# Fitting a minibinder to a phage gp6-like connector

A leucine sits near the start of a helix in the phage gp6-like head-tail connector protein from Cytophagales, offering a hydrophobic foothold among polar and charged neighbors. In the starting design, the first and third helices of a 75-residue minibinder both reach it. All structures and binding outcomes here are computed predictions, not measurements, and confirming them would take experiments.

Target sequence: MSKILNEIDHALAAFDLSRGRPVAIELGELKYTQLVLDVAHLYRDGGELTTNTGRPLAYKGLEILRDELHVDRVRVI

Starting binder: SLARRFSRRLLRFVERWFAIRDAGGDSRRPFLALDREFRAFVREVRRAYPDPREAPSLMELIADFDEKLRIALSQ

Computed backbone of the complex, before any changes:
């Protein structure tokens, strides 16, 4: 199982639904790079991950955004 | 920041790896070129972070990509 996908899943599970539904997943530069590296290992098992030319675009229907401030952060917004 | 710049440069190496794999045809020459450039990049990172514990996430990703290149060149 991909370490970064597990981390994203935990952040999704921790999202405070009293504030609405999640809209996007923010990944710091190192977390985004980790996900790109894992795409090569996520053949059909990454079916919930949408990619274009190895670039992750969305996961579980949520857009993946890059966080330019915090290189190691995973955040659901 | 320096960590952000190195992270972005590492991402470019990873993206080139995928492009070479996906292009079809003879991939050995492009992988060798990528490896040479990546080695130079790693030396630059090690000069900036003589103690790898100062950048553990970056060093882990560098090691992971190094393994991918090694495997690709062993084909």
């Amino acid at each position: 199982m991909s370490k970064i996908l597990n981390e994203i899943d935990h952040a999704l599970a921790a999202f405070d639904l009293s504030r609405g539904r999640p809209v996007a997943i923010e990944l710091g530069e190192l977390k985004y790079t980790q996900l790109v590296l894992d795409v090569a290992h996520l053949y059909r098992d990454g079916g919930e991950l949408t990619t274009n030319t190895g670039r992750p675009l969305a996961y579980k229907g949520l857009e993946i955004l890059r966080d330019e401030l915090h290189v190691d952060r995973v955040r659901v917004i | 920041s320096l960590a952000r710049r190195f992270s972005r440069r590492l991402l470019r190496f990873v993206e080139r790896w995928f492009a070479i794999r996906d292009a079809g045809g003879d991939s050995r020459r492009p992988f060798l070129a990528l490896d040479r450039e990546f080695r130079a990049f790693v030396r630059e990172v090690r000069r900036a972070y003589p103690d790898p514990r100062e950048a553990p996430s970056l060093m882990e990703l560098i090691a992971d990509f190094d393994e991918k290149l090694r495997i690709a060149l062993s084909q």

Each mutant makes one mutation in the running best and is compared with it. A mutation is carried forward only if the calculation favors it.

## Along helix 1

What does S7R do to the starting design? It makes the binder less likely to bind, by the model. The binder's Ser7 nestles against the target's Glu29 and Leu30, whereas the arginine mutant cannot be placed reliably. A long side chain may simply lack room here.

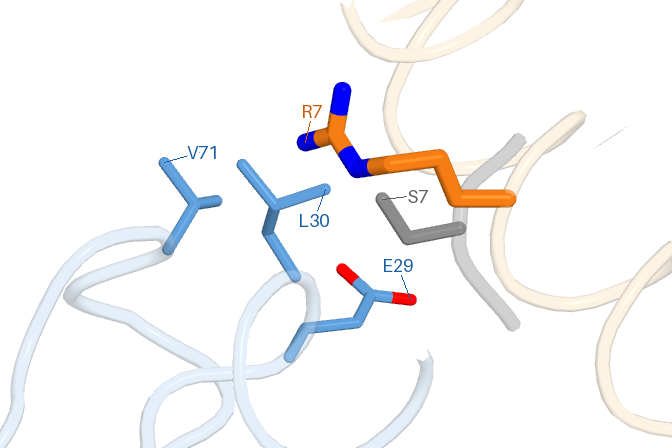
S7R beside the target's Glu29, Leu30 and Val71, with the old side chain in gray, the new one in orange and target residues in blue. Here and below, any dashes link polar atoms that lie close in one sampled model; some don't hold up in repeat predictions, and the text doesn't count them.

How does W17V fare, farther along the helix? The modelled interaction is about as strong as before, so Trp17 stays. Valine gives up the tryptophan's contact with the target's Ala40, and the binder's Lys68 loses a hydrogen bond to the target's His41. New contacts may compensate: the binder's Arg8 forms a salt bridge with the target's Glu68, and the binder's Asp64 reaches the target's Gln34 and Leu37.

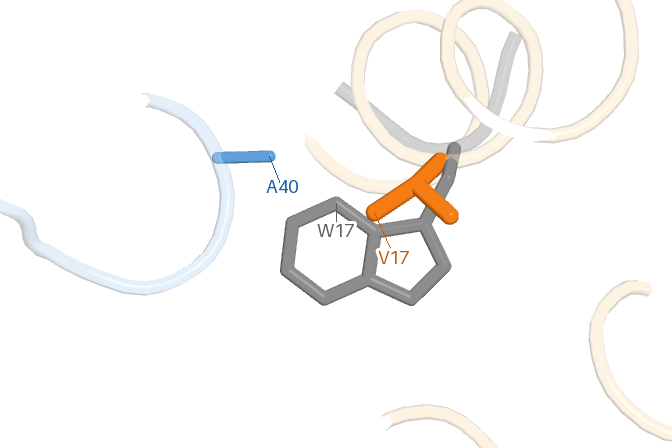
W17V next to the target's Ala40.

Does removing a charge with R5A matter? The calculation has no real preference, and the mutation is left behind. Neither arginine nor alanine keeps a contact with the target from this position.

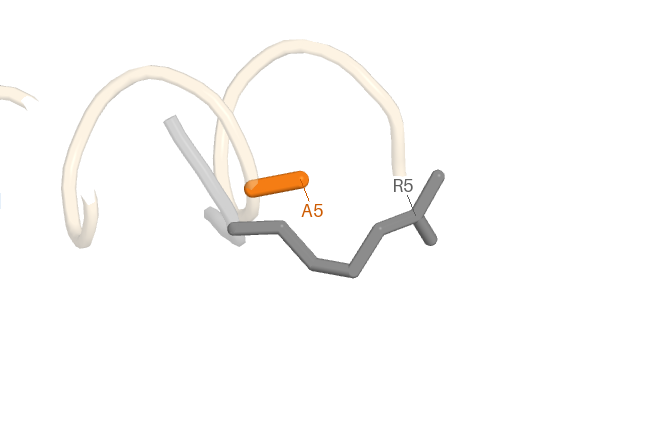
R5A, with no target residue near enough to be drawn.

What about reversing a charge with R8E? By the model, binding is about equally likely, and Arg8 remains. In the starting design it only grazes the target's Glu29 and Glu68, and glutamate still brushes Glu29. Such glancing contact may explain why the charge matters so little.

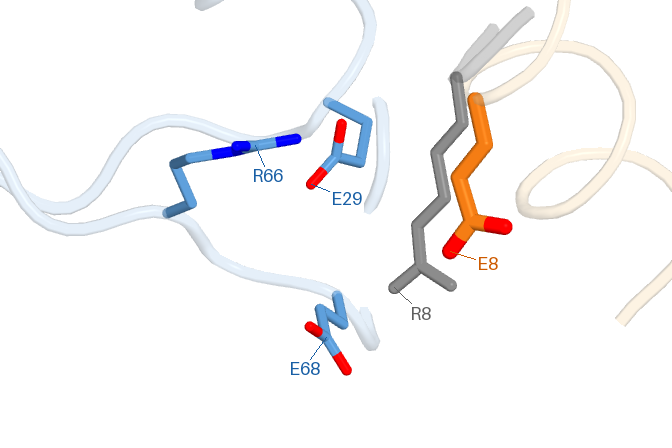
R8E near the target's Glu29, Arg66 and Glu68.

## The middle of the interface

What happens when L61Y puts an aromatic ring on helix 3? The modelled interaction gets much weaker. The binder's Leu61 fits among the target's Leu30, Thr33 and Gln34, and with tyrosine the model finds no convincing arrangement of the complex. The ring is probably too bulky for a spot so close to the target's helix.

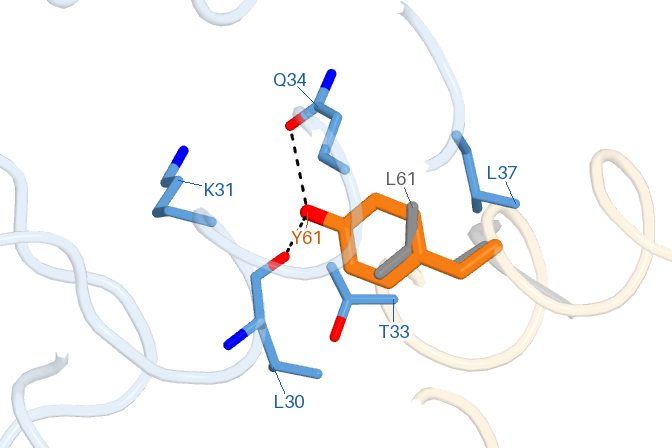
L61Y among the target's Leu30, Thr33, Gln34 and Leu37.

And V14E, across on helix 1? It is strongly disfavored by the calculation. The binder's Val14 rests on the target's Val36 and Leu37, while the mutant has no dependable bound structure. A likely reason is that glutamate would have to shed water against hydrophobic side chains that offer its charge nothing in return.

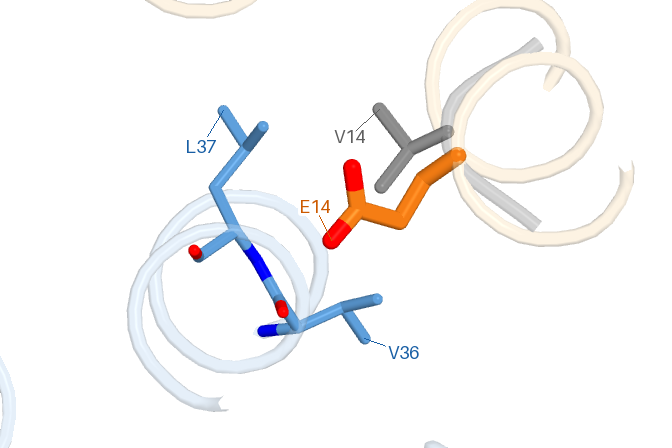
V14E, laid onto the earlier design's pose, beside the target's Val36 and Leu37.

How does the model respond to L61N? This mutant is predicted to be more likely to bind, and it becomes the running best. Where leucine offered only packing, Asn61 donates a hydrogen bond to the backbone of the target's Leu30 and lies against Gln34 and Leu37.

Contacts on helix 1 change too. The binder's Ser7 gains hydrogen bonds to the target's Thr33 and Glu29 backbone, and the binder's Arg8 pairs with the target's Glu68, though the binder's Leu11 leaves Thr33. Taken with the tyrosine result, this suggests that position 61 suits a compact side chain able to bond to the backbone opposite.

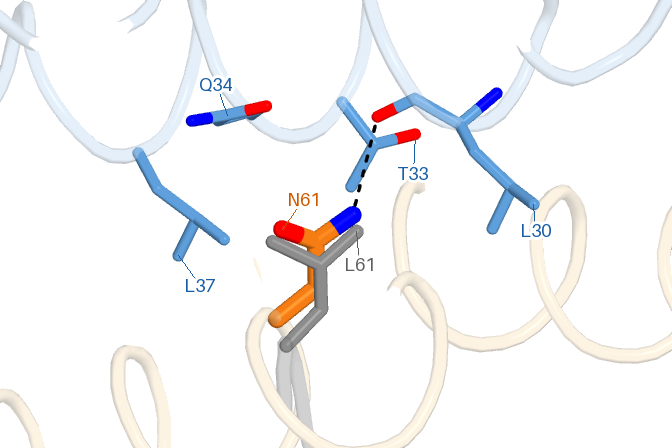
L61N with the target's Leu30, Thr33, Gln34 and Leu37.

## Around the target's Ala40 and His41

With Asn61 in place, what does R21W do? The modelled interaction gets weaker, and the mutation is dropped. The binder's Arg21 only skims the target's Ala40. Tryptophan finds no lasting contact there, and the binder's Trp17 loses its own hold on Ala40. The large rings may interfere with each other, but since W17V gave up that contact at no net cost, the contacts do not fully explain the result.

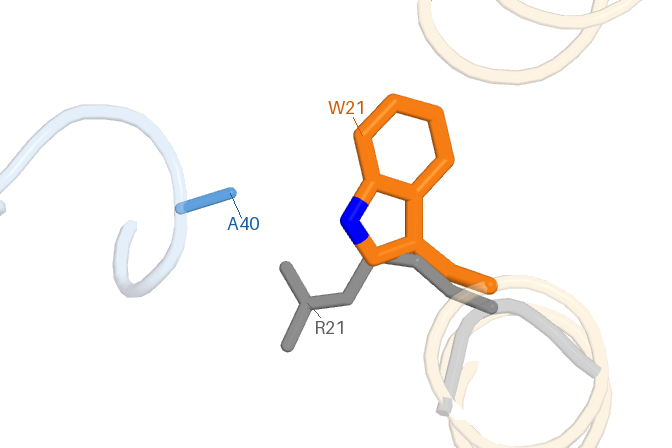
R21W near the target's Ala40.

What comes of K68Y, on helix 3? The calculation rates it about level with the running best, which stands. The binder's Lys68 lies along the target's Leu37 and His41 and hydrogen-bonds to the histidine. Tyrosine touches both, adds Ala40 and bonds to the Leu37 backbone instead, apparently an even trade.

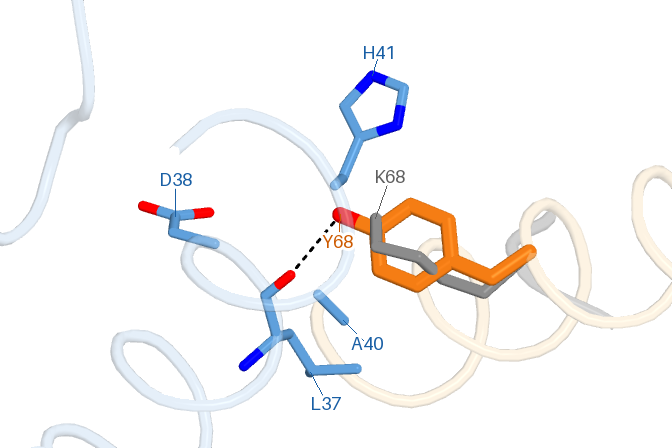
K68Y facing the target's Leu37, Asp38, Ala40 and His41.

And K68L, at the same position? The modelled interaction gets much stronger, so Leu68 joins Asn61 in the running best. Leucine gives up lysine's hydrogen bond and its contact with the target's Leu37, settling against Ala40 and His41. That histidine now also bonds to the backbone of the binder's Asp64 and touches the binder's Glu67. A medium-sized hydrophobic side chain may let helix 3 close around His41 in a way that the longer lysine and tyrosine do not.

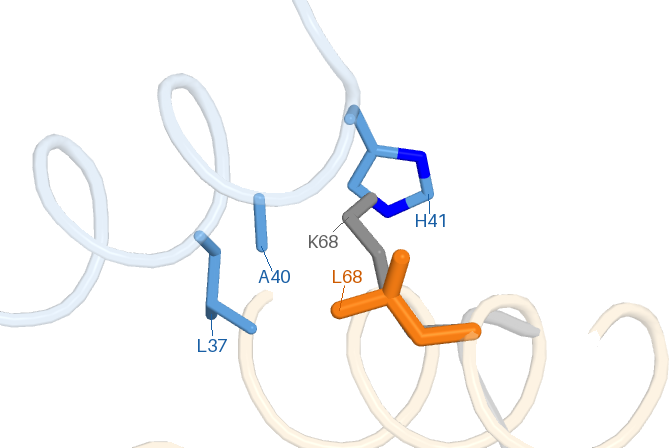
K68L facing the target's Leu37, Ala40 and His41.

## Around the target's Glu29, Leu30 and Tyr32

What is the effect of A3I, near the binder's N terminus? It is favored by the calculation and is carried forward with Asn61 and Leu68. The binder's Ala3 has no consistent contact with the target, but isoleucine reaches the target's Leu30. Covering more of that leucine plausibly extends the hydrophobic interface.

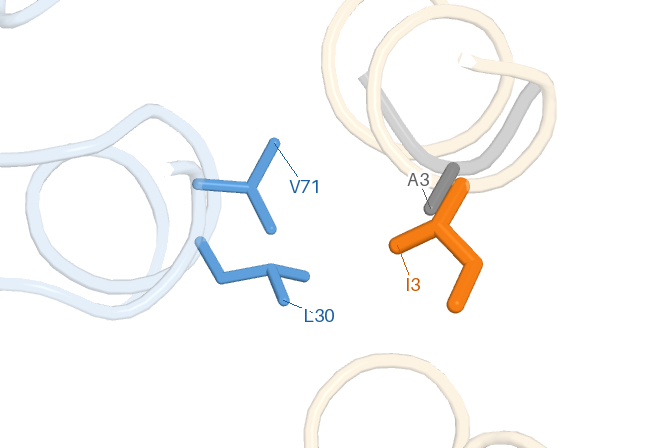
A3I beside the target's Leu30 and Val71.

How does L11F compare with this running best? By the model, it is less likely to bind. Phenylalanine keeps leucine's contacts with the target's Tyr32 and Val36 and adds Arg55, while the binder's Phe18 picks up Val36. However, the binder's Ser7 loses its hydrogen bonds to the target's Glu29 and Thr33, and the binder's Arg4 comes off Glu29. The ring seems to gain local packing at the expense of the fit earlier in the helix.

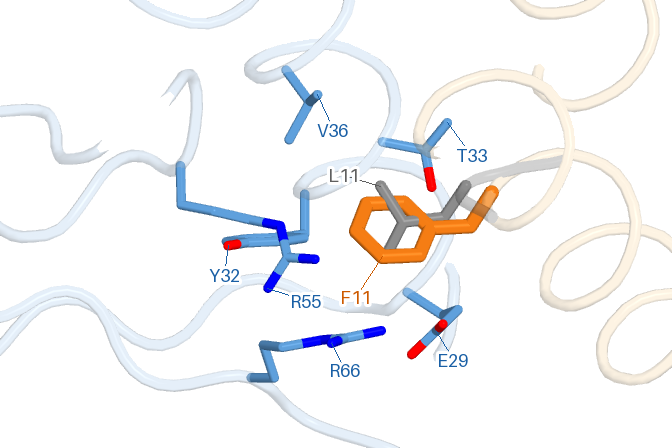
L11F among the target's Tyr32, Thr33, Val36 and Arg55.

What does S7E change? It weakens the modelled interaction, so serine stays. Glutamate still hydrogen-bonds to the target's Thr33, but it loses serine's bond to the backbone of the target's Glu29 and puts a negative charge beside that acidic residue. The binder's Asn61 gains contact with Thr33, yet its Ile3 slips off the target's Leu30, and its Arg4 and Arg8 stop resting on Glu29. Repulsion may contribute, although the earlier arginine result points to size as a shared problem.

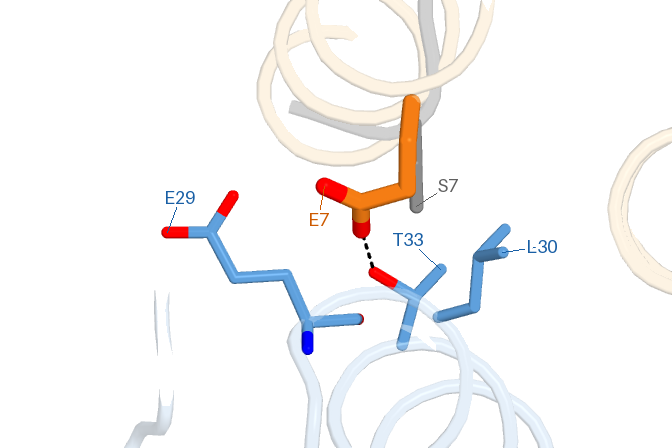
S7E next to the target's Glu29, Leu30 and Thr33.

## The polar rim

Does S57R, on helix 3, shift the prediction? Binding stays about as likely, by the model, and the mutation is not kept. The binder's Ser57 touches the target's Leu30 and hydrogen-bonds to Asp72. Arginine leans on Asp72 and forms a salt bridge with it but leaves Leu30, so gain and loss may cancel.

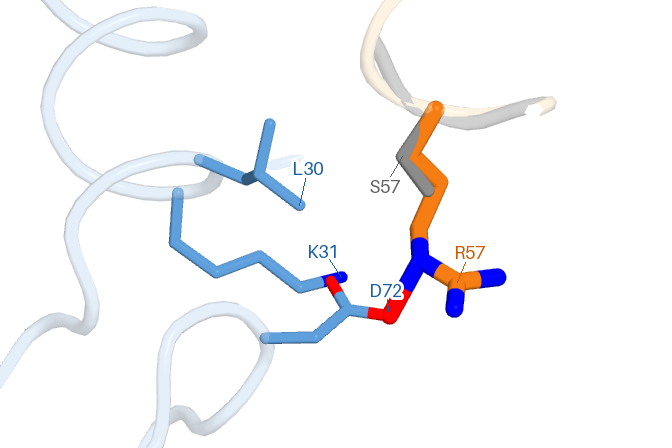
S57R with the target's Leu30, Lys31 and Asp72.

What if E60G removes a side chain altogether? The modelled interaction is essentially unchanged, and the running best keeps Glu60. Glycine loses the glutamate's salt bridge to the target's Lys3. Ion pairs at an interface's edge often add little because water competes for both partners, which may be the case here.

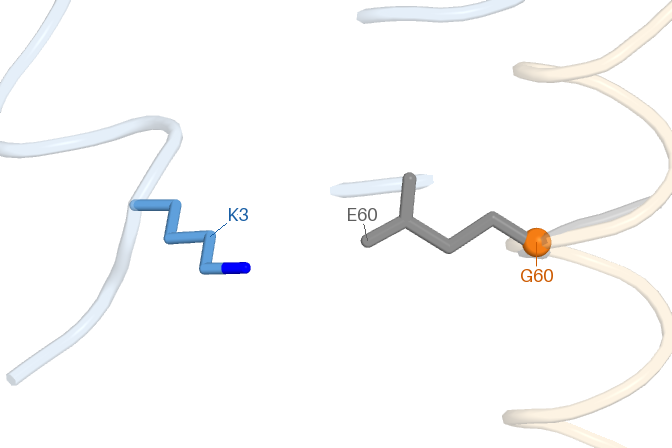
E60G opposite the target's Lys3.

Where does R4H land? It is neither favored nor disfavored by the calculation, so Arg4 is retained. Histidine preserves the packing against the target's Glu29 and Val71 but lacks arginine's hydrogen bonds to the backbone of the target's Glu68 and Leu69. Those bonds to the loop appear dispensable.

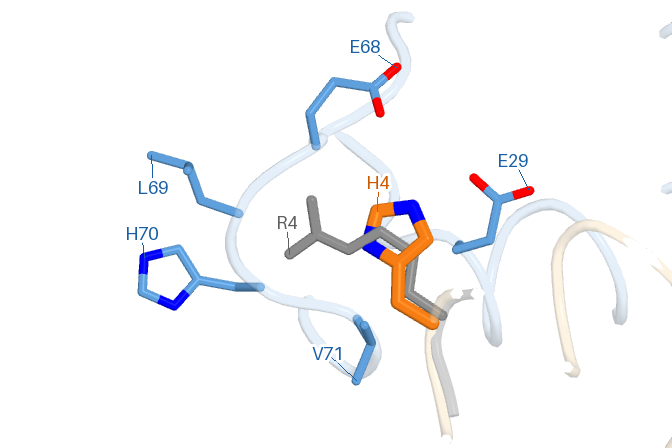
R4H near the target's Glu29, Glu68, Leu69 and Val71.

## Between the target's Tyr32 and Val36

How does the polar substitution L11Q fare? The model finds it less likely to bind, and Leu11 stays. Glutamine keeps contact with the target's Tyr32 and hydrogen-bonds to Glu29 and Thr33, but abandons Val36. Elsewhere the binder's Asn61 gains contact with Thr33, while its Arg4 parts from the target's Val71 and its Ser7 no longer nestles against the target's Glu29 and Leu30. As with phenylalanine, the new contacts seem not to repay the disturbance along helix 1.

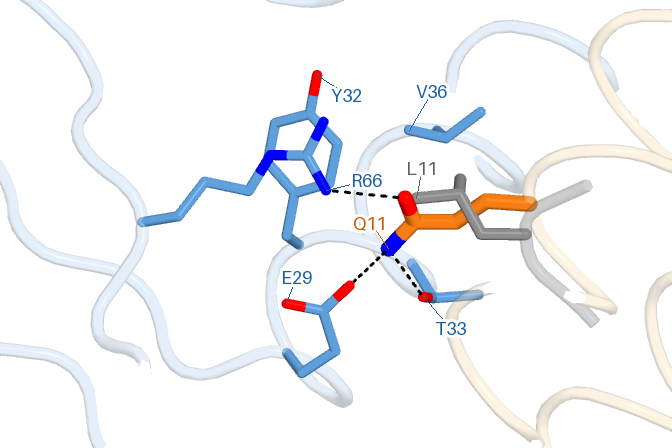
L11Q among the target's Glu29, Tyr32, Thr33 and Val36.

## The interface as a whole

The best design overall carries A3I, L61N and K68L. By the model it is far more likely to bind than the starting design, and its interface is predicted with confidence.

Final binder: SLIRRFSRRLLRFVERWFAIRDAGGDSRRPFLALDREFRAFVREVRRAYPDPREAPSLMENIADFDELLRIALSQ

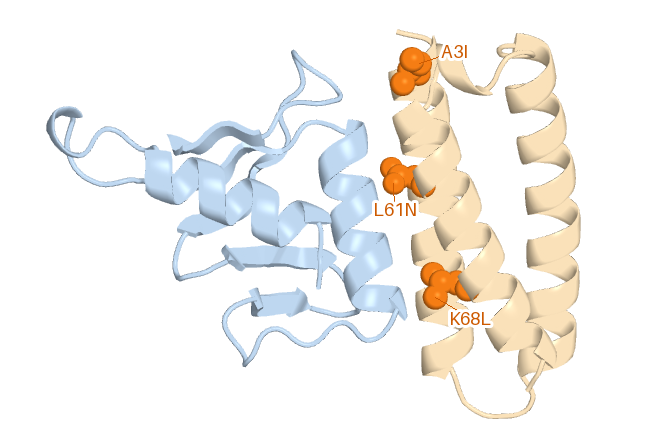
The final complex, with the target in pale blue, the binder in pale orange and the side chains from A3I, L61N and K68L as orange spheres.

The predictions favor a hydrophobic stripe along the target's helix. On the binder's helix 1, Ile3 meets the target's Leu30, Leu10 meets Thr33, Leu11 spans Tyr32 and Val36, Val14 covers Val36 and Leu37, and Trp17 and Phe18 reach Ala40. From helix 3, Leu58 and Phe65 add cover for the target's Leu30 and Leu37. At binder position 68, against the target's Ala40 and His41, leucine is preferred to lysine or tyrosine.

Where the binder approaches that helix's backbone, the calculation favors small polar side chains that can hydrogen-bond to it: serine at position 7 and asparagine at 61. Binder positions 4, 5, 8, 17, 57 and 60 look more forgiving, each tolerating the one substitution tried.

The choices to avoid, by the model, are long charged side chains at binder position 7, a bulky ring at 21 or 61, a negative charge at 14, and phenylalanine or glutamine at 11. On this target, an added contact appears to help most when it leaves the neighboring packing and backbone hydrogen bonds in place.